# Reading a helical minibinder's interface with a cyclase domain

## The two sequences and the site

The target was an adenylate/guanylate cyclase domain-containing protein from an Acidimicrobiales bacterium; the sequence shown may be one domain of it. Domains of this family make cyclic nucleotides.

Target: MSTSFSSPQQSAFRVRRTVGFLDLSGFTKFSNEFGDDAAVEQLAIFRSIVRHTGAGGGVRVAKWLGDGAMFGGSNAASVIAVLLRVMHRVRSKGLLEVHGGVTTGDVIFFEGDDYIGSSVNLAARLADRAIPGQLLGPVSILPGLAGSDAVIGSVVVPSFGEAIEVADLCKAARLVESLNL

The starting binder was a helical minibinder of 68 residues.

Starting design: SEEKLERLREYKQQLEQATTAEEVRELKAQALEEFHGAEGDIALLAFYLEVEMDKREKKLEEEEEAEN

Backbone model:
Amino acid sequence: MSTSFSSPQQSAFRVRRTVGFLDLSGFTKFSNEFGDDAAVEQLAIFRSIVRHTGAGGGVRVAKWLGDGAMFGGSNAASVIAVLLRVMHRVRSKGLLEVHGGVTTGDVIFFEGDDYIGSSVNLAARLADRAIPGQLLGPVSILPGLAGSDAVIGSVVVPSFGEAIEVADLCKAARLVESLNL
Amino acid sequence: SEEKLERLREYKQQLEQATTAEEVRELKAQALEEFHGAEGDIALLAFYLEVEMDKREKKLEEEEEAEN
Repeated sequence: MSTSFSSPQQSAFRVRRTVGFLDLSGFTKFSNEFGDDAAVEQLAIFRSIVRHTGAGGGVRVAKWLGDGAMFGGSNAASVIAVLLRVMHRVRSKGLLEVHGGVTTGDVIFFEGDDYIGSSVNLAARLADRAIPGQLLGPVSILPGLAGSDAVIGSVVVPSFGEAIEVADLCKAARLVESLNL
Repeated sequence: SEEKLERLREYKQQLEQATTAEEVRELKAQALEEFHGAEGDIALLAFYLEVEMDKREKKLEEEEEAEN
């Protein structure tokens, strides 16, 4: 190619986005133990909460993914707030917890409803590593996370060969203590 | 907005001054109503403040039950 990515001004739909994944924890095990009807009820609670929490602020449910959902938006704090609120509400209303992962990076917006890129893959990988009730993200996603009690360790990023320090955003309550903003 | 940030600081100060679980519950209800639909940093900070309110409410409830 004369350009690696046909150089229209948006670099063939390249945009900076915060992308997050939430999944119901233990959904397959729950379905096997309590039956498909009970599992569908939990999924309905999850999806209802997602629809009612995710509207506005430029945060969208980009895609439904079985027992989970993919979210996107241009403002990291807005996306993270929606993810955390969904997790909180599911804990209070459902029988299953939620886990997830979230990253910010440059992505390709493909066919109107999909984000493609290494940051999206990292968000999915973080979601897979999260235990029930965790929302994992790189410490760079919000100011104040590096060096805080929210840090849980590092994840190796195969495409870059680098370790990325990761925090549990559910435990970043000390950001409230920095309201001396 | 700066106005909303100042409101969050006021709520945090009132939380620190609260001495009963009922005071915290009233404060939490007010904050939830005021920050409903908030976006960006305000939405995120309001969520974390709610977590701190939950923790203080629980601590005060335990202290009050031990006194009864």

All the complexes described here were modelled, and every binding outcome is a prediction drawn from those models, not a measurement.

The site on the target combined a helical surface, running from Ala77 to Arg89 with Ala173 nearby, and loops around Gly56 to Gly58, Leu142 and Val176 to Leu181. It offered small and greasy residues (Ala77, Ala81, Leu84) beside basic ones (Arg85, His88, Arg89). The binder met it mainly through its helix 3. There, binder Leu44 packed on target Ala77, Ala81 and Leu142, binder Leu45 on target Leu179, and binder Phe47 on target Leu84, Arg85 and His88. The loop before helix 3 approached the target's glycine-rich loop, and binder Arg9, on helix 1, packed on target Leu181.

## The acidic position on helix 3

The first mutant was E50R. Glu50 sits on the binder's helix 3 and formed a salt bridge with target Arg85. The substitution was classified, by prediction, as strongly affinity-reducing, and the starting design stayed the reference. The modelled complex did not settle into a placement that could be trusted, so no new contacts can be read. A likely reason is charge: arginine puts a positive group where the target is already positive.

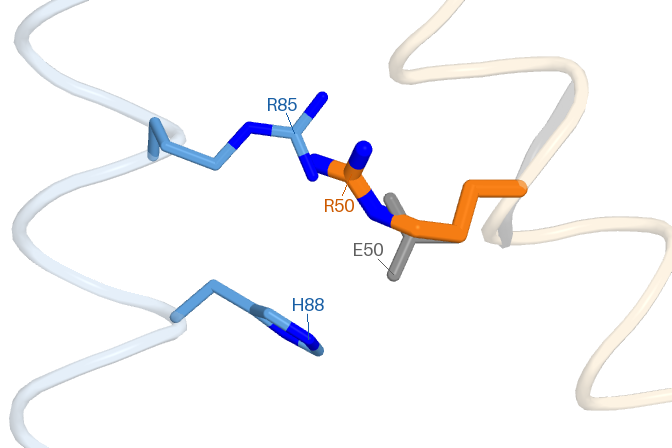
Close-up of E50R laid onto the earlier design's pose, with the old side chain gray, the new one orange, and target Arg85 and His88 blue. Dashes in these pictures mark polar contacts in a single prediction; the description keeps to bonds found in a majority of the models.

The next mutant, E50Y, changed the same residue and so gave up the same salt bridge to target Arg85. It probably impaired binding, again by a large predicted margin, and the reference was unchanged. Here too the model gave no reliable arrangement for the new side chain. Tyrosine is neutral and cannot replace the salt bridge, which may explain the loss.

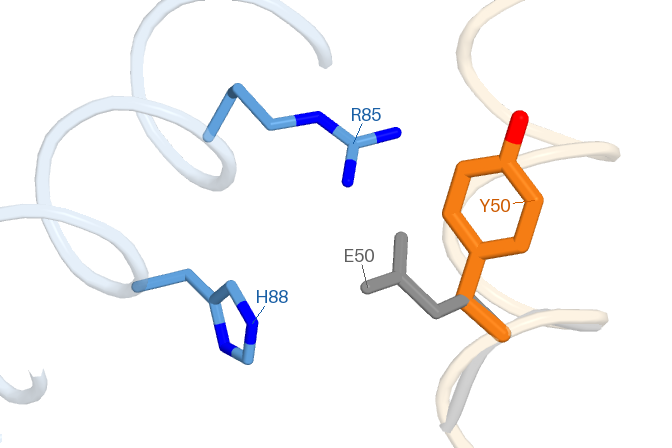
Close-up of E50Y laid onto the earlier design's pose, with target Arg85 and His88.

## The loop and the first turns of helix 3

G40H altered the binder loop just before helix 3, where the backbone of Gly40 hydrogen-bonded to target Ser78. For this variant, the interface with the target was predicted to bind far worse, and the reference stood. The position of His40 could not be modelled with confidence. Glycine has no side chain, so the added bulk of histidine may not have fitted against the target.

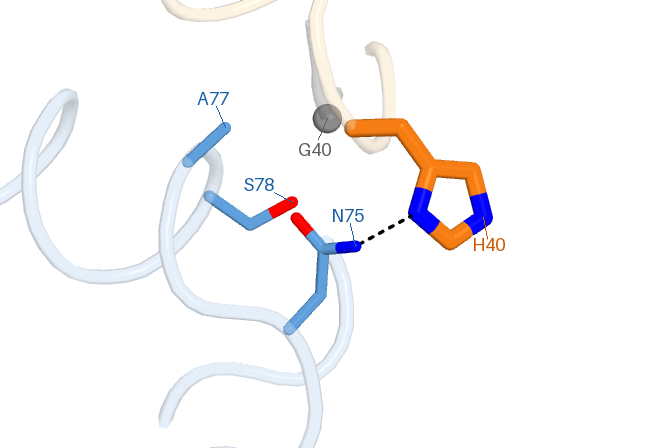
Close-up of G40H, with target Asn75, Ala77 and Ser78.

The double mutant G37M + Y48Q came next. Loop residue Gly37 had no lasting contact with the target. Tyr48, on helix 3, packed on target Leu84, Ala172, Ala173 and Val176, and its side chain hydrogen-bonded to the backbone of target Leu169. Probably, the pair left the binder binding the target more tightly, and this mutant became the reference. In the model, Met37 packed on target Gly56, while Gln48 kept only the packing on Val176. The unchanged Glu50 now also packed on target His88 and formed a salt bridge with target Arg89. These gains may have outweighed what Tyr48 gave up, but the two substitutions were never separated, so neither can be credited alone.

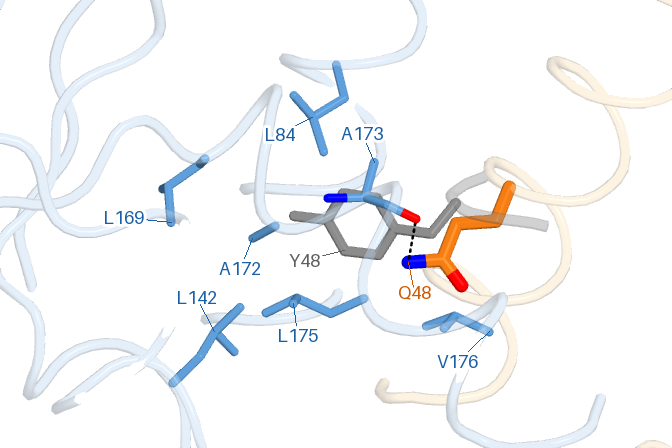
Close-up of Y48Q, with target Leu84, Leu142, Leu169, Ala172, Ala173, Leu175 and Val176.

F47Y followed, on that new reference. Phe47 packed on target Leu84, Arg85 and His88. The mutant was classified as affinity-enhancing by prediction, and it was carried forward as the reference. Tyr47 kept all three contacts and added packing on target Ala173. Tyrosine retains the aromatic ring while adding a polar hydroxyl, which plausibly suits a surface where greasy and charged residues meet.

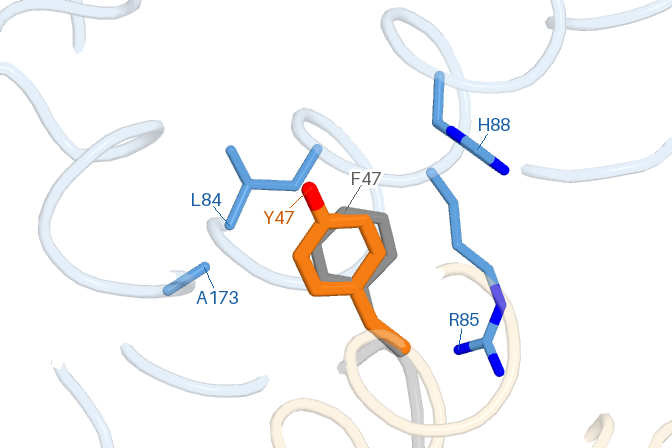
Close-up of F47Y, with target Leu84, Arg85, His88 and Ala173.

E39Q + D41N neutralized two acidic residues. Loop residue Glu39 packed on target Gly57, and Asp41, at the start of helix 3, made only marginal contact with target Ala77. The pair probably made no real difference to binding, as predicted, and the reference was kept. Both residues retained the contacts they had. Neither acid had been in a salt bridge with the target, so losing the charges may have cost little.

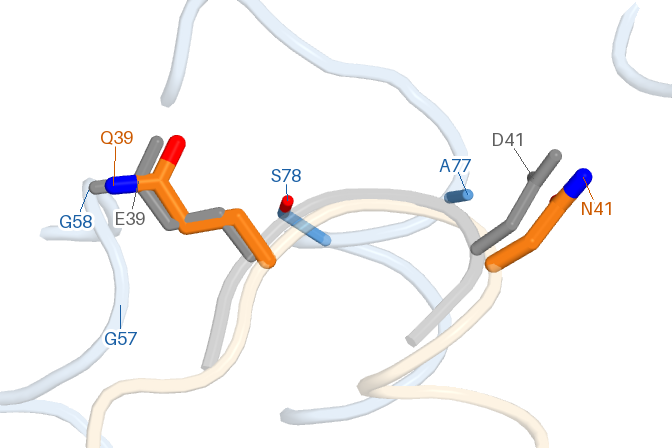
Close-up of E39Q and D41N, with target Gly57, Gly58, Ala77 and Ser78.

G40T + V51Y returned to Gly40, whose backbone still hydrogen-bonded to target Ser78, and also changed Val51, a helix 3 residue packed on target His88. For this variant, the interface was predicted to bind far worse, so the reference did not change. Thr40 packed on target Asn75 but no longer made the bond to Ser78. Tyr51 held on to His88 and added target Arg174, and the backbone of binder Phe35 gained a hydrogen bond to target Arg85. Elsewhere, Glu39 lost its packing on target Gly57 and Leu44 its packing on target Ile80. Bulk at position 40 may again have disturbed the loop, though the share owed to V51Y is unknown.

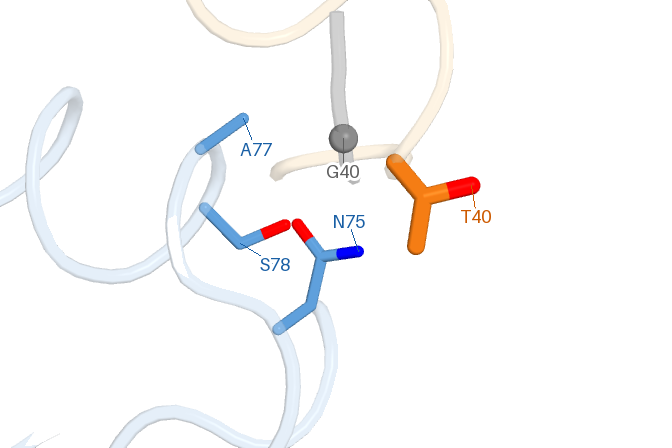
Close-up of G40T, with target Asn75, Ala77 and Ser78.

## The hydrophobic face of helix 3, and helix 2

L45I changed a helix 3 residue that packed on target Val176 and Leu179. Probably, it left the binder binding the target about as tightly, by prediction, and the reference stayed in place. Ile45 kept both contacts, although binder Tyr47 lost its packing on target Ala173. Isoleucine matches leucine in size and greasiness, which fits the small effect.

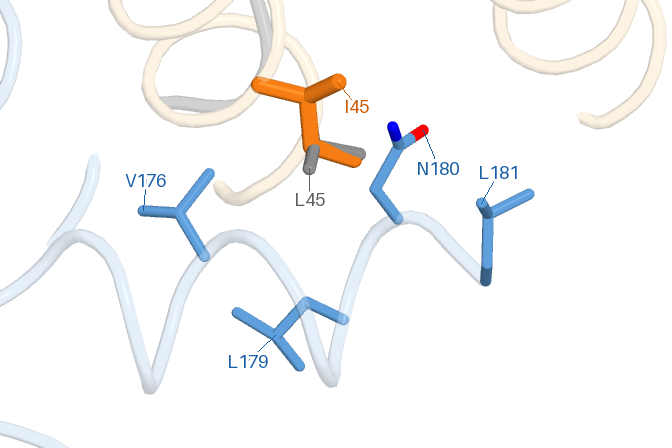
Close-up of L45I, with target Val176, Leu179, Asn180 and Leu181.

A43W placed a large aromatic on helix 3, where Ala43 had only grazed target Ala81 and Arg85. The mutant was classified as strongly affinity-reducing by prediction, and the reference was retained. No dependable pose emerged for Trp43. Size is the probable problem: a small residue close to the target gave way to the largest side chain there is.

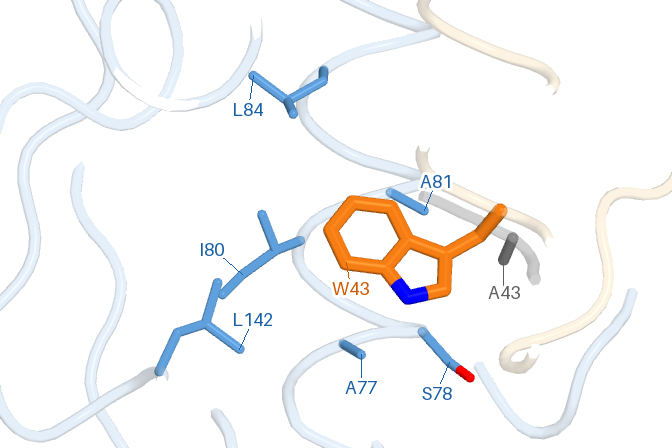
Close-up of A43W, with target Ala77, Ser78, Ile80, Ala81, Leu84 and Leu142.

L32N was on helix 2, where Leu32 made slight contact with target Arg89. It probably made little difference to the predicted binding, and the reference remained. Asn32 formed a hydrogen bond with Arg89. Exchanging a weak greasy contact for a polar one seems to have been an even trade.

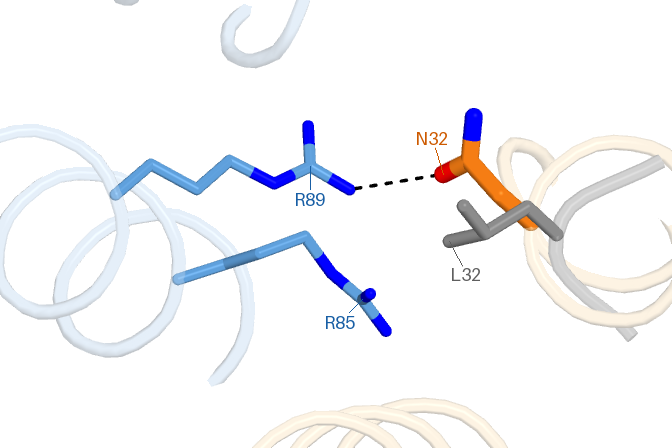
Close-up of L32N, with target Arg85 and Arg89.

## The loop and helix 3 together

M37Q replaced the loop methionine that packed on target Gly56. For this variant, the interface was predicted to bind about as well as before, and the reference was not replaced. The side chain of Gln37 hydrogen-bonded to the backbone of target Gly57, and binder Leu44 gained packing on target Leu175. Against that, Tyr47 and Gln48 both lost their packing on target Ala173, and Gln48 lost its side-chain hydrogen bond to that residue's backbone. The gains and losses may simply have cancelled.

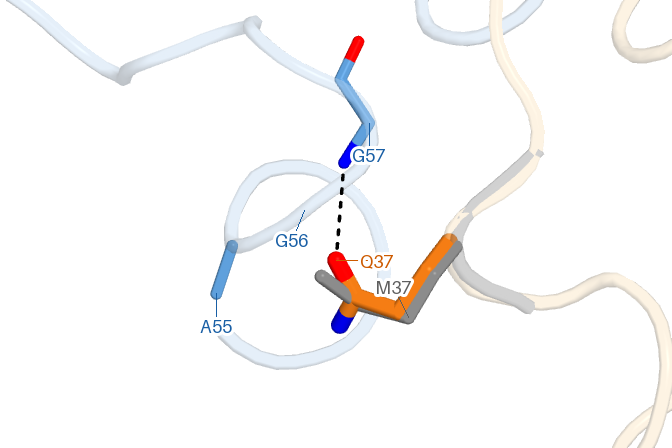
Close-up of M37Q, with target Ala55, Gly56 and Gly57.

Y47T removed the aromatic ring that packed on target Leu84, Arg85, His88 and Ala173. Probably, it left the binder binding the target far less tightly, by prediction, and the reference held. Thr47 hydrogen-bonded through its side chain to the backbone of target Ala81, and also to Arg85, while still packing on Leu84 and Arg85. Contact with His88 and Ala173 was gone. The new hydrogen bonds apparently did not make up for the lost aromatic surface.

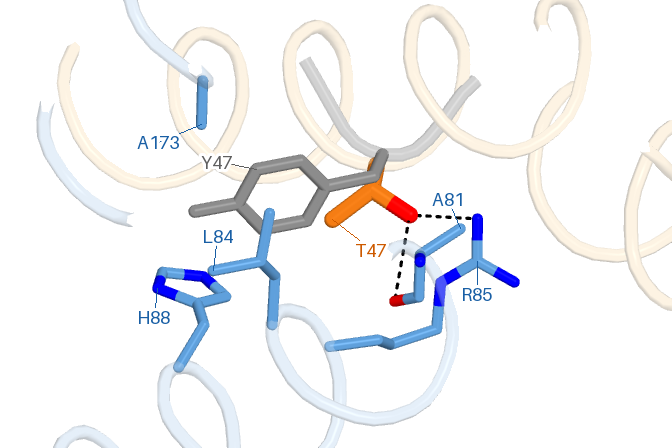
Close-up of Y47T, with target Ala81, Leu84, Arg85, His88 and Ala173.

L45Y revisited the leucine packed on target Val176 and Leu179. The mutant was classified as roughly affinity-neutral by prediction, leaving the reference as it was. Tyr45 kept Val176 and lost Leu179. Its ring can still supply nonpolar surface, which may be why the change was tolerated.

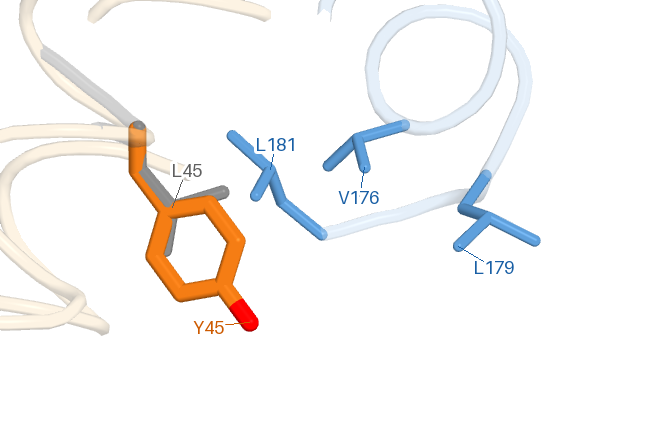
Close-up of L45Y, with target Val176, Leu179 and Leu181.

E39D + E50R combined a shortened acid in the loop with a charge reversal on helix 3. Glu39 packed on target Gly57; Glu50 formed salt bridges with target Arg85 and Arg89 and packed on target His88. The pair probably impaired binding, with a large predicted loss, and the reference stayed. Neither new side chain could be placed reliably. E50R alone had fared just as badly in the starting design, so repulsion between like charges is a likely cause here too; the part played by E39D is unresolved.

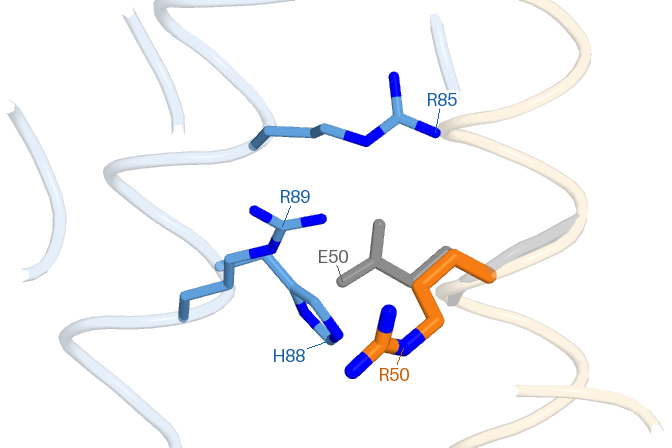
Close-up of E50R laid onto the earlier design's pose, with target Arg85, His88 and Arg89.

Q48F + V51Q changed two helix 3 residues. Gln48 packed on target Ala173 and hydrogen-bonded through its side chain to that residue's backbone, while Val51 packed on target His88. For this variant, the interface was predicted to bind worse, and the reference was kept. Phe48 packed on target Leu84, Ala172 and Ala173, but Gln51 hardly met His88. Leu44 lost target Ile80, Tyr47 lost Ala173, and Glu50 lost its packing on His88. The extra greasy contact from Phe48 seemingly did not offset these losses, and the two substitutions cannot be told apart.

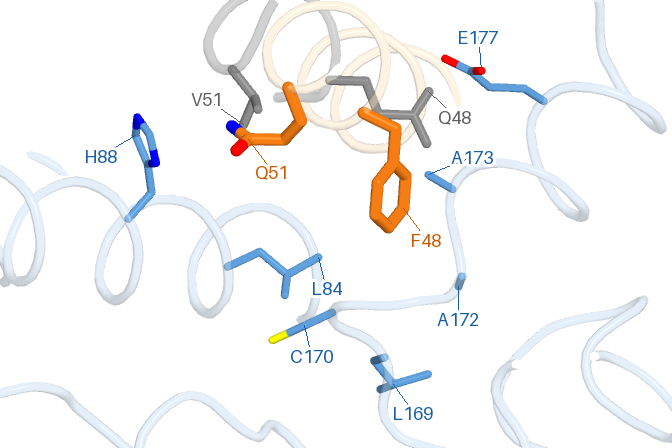
Close-up of Q48F and V51Q, with target Leu84, His88, Leu169, Cys170, Ala172, Ala173 and Glu177.

## The best design

The overall best was the reference after F47Y, the starting binder with G37M, Y48Q and F47Y. It was predicted to bind far better than the start, through a confidently modelled interface.

Final design: SEEKLERLREYKQQLEQATTAEEVRELKAQALEEFHMAEGDIALLAYQLEVEMDKREKKLEEEEEAEN

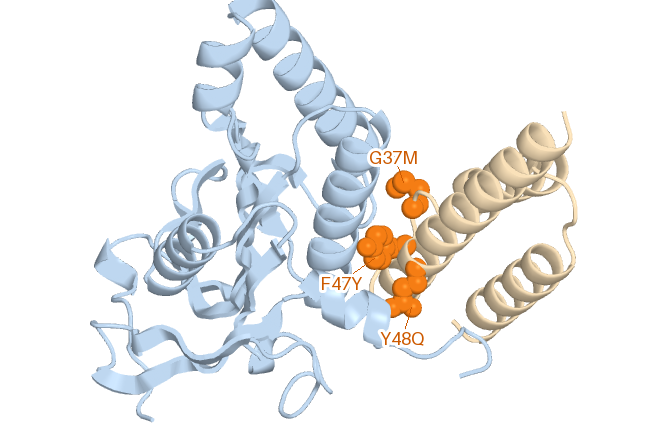
The whole final complex, with the target pale blue, the binder pale orange, and the side chains that differ from the start shown as orange spheres.

## What this target wants from a binder

The predictions favor an acid at binder position 50, facing target Arg85 and Arg89; arginine and tyrosine there both came out far worse. They favor an aromatic at 47, against Leu84, Arg85 and His88, with tyrosine ahead of phenylalanine and threonine a poor substitute.

Position 40 is best left as glycine, its backbone bonded to Ser78. Histidine fared badly there, and so did threonine, though only alongside V51Y. Position 43 should stay small, since tryptophan was predicted to be very costly.

Position 45 needs nonpolar surface against Val176, and leucine, isoleucine and tyrosine all served about equally. Position 37 accepted methionine or glutamine alike beside the target's glycine loop. Methionine's advantage over glycine was seen only together with Y48Q. At 48, glutamine is part of the best design, but its own contribution remains open, as does the harm from phenylalanine, which was tried only with V51Q.

The things to avoid are positive charge facing the arginines, bulk where the binder's loop and helix 3 come close to the target, and loss of the aromatic ring at 47.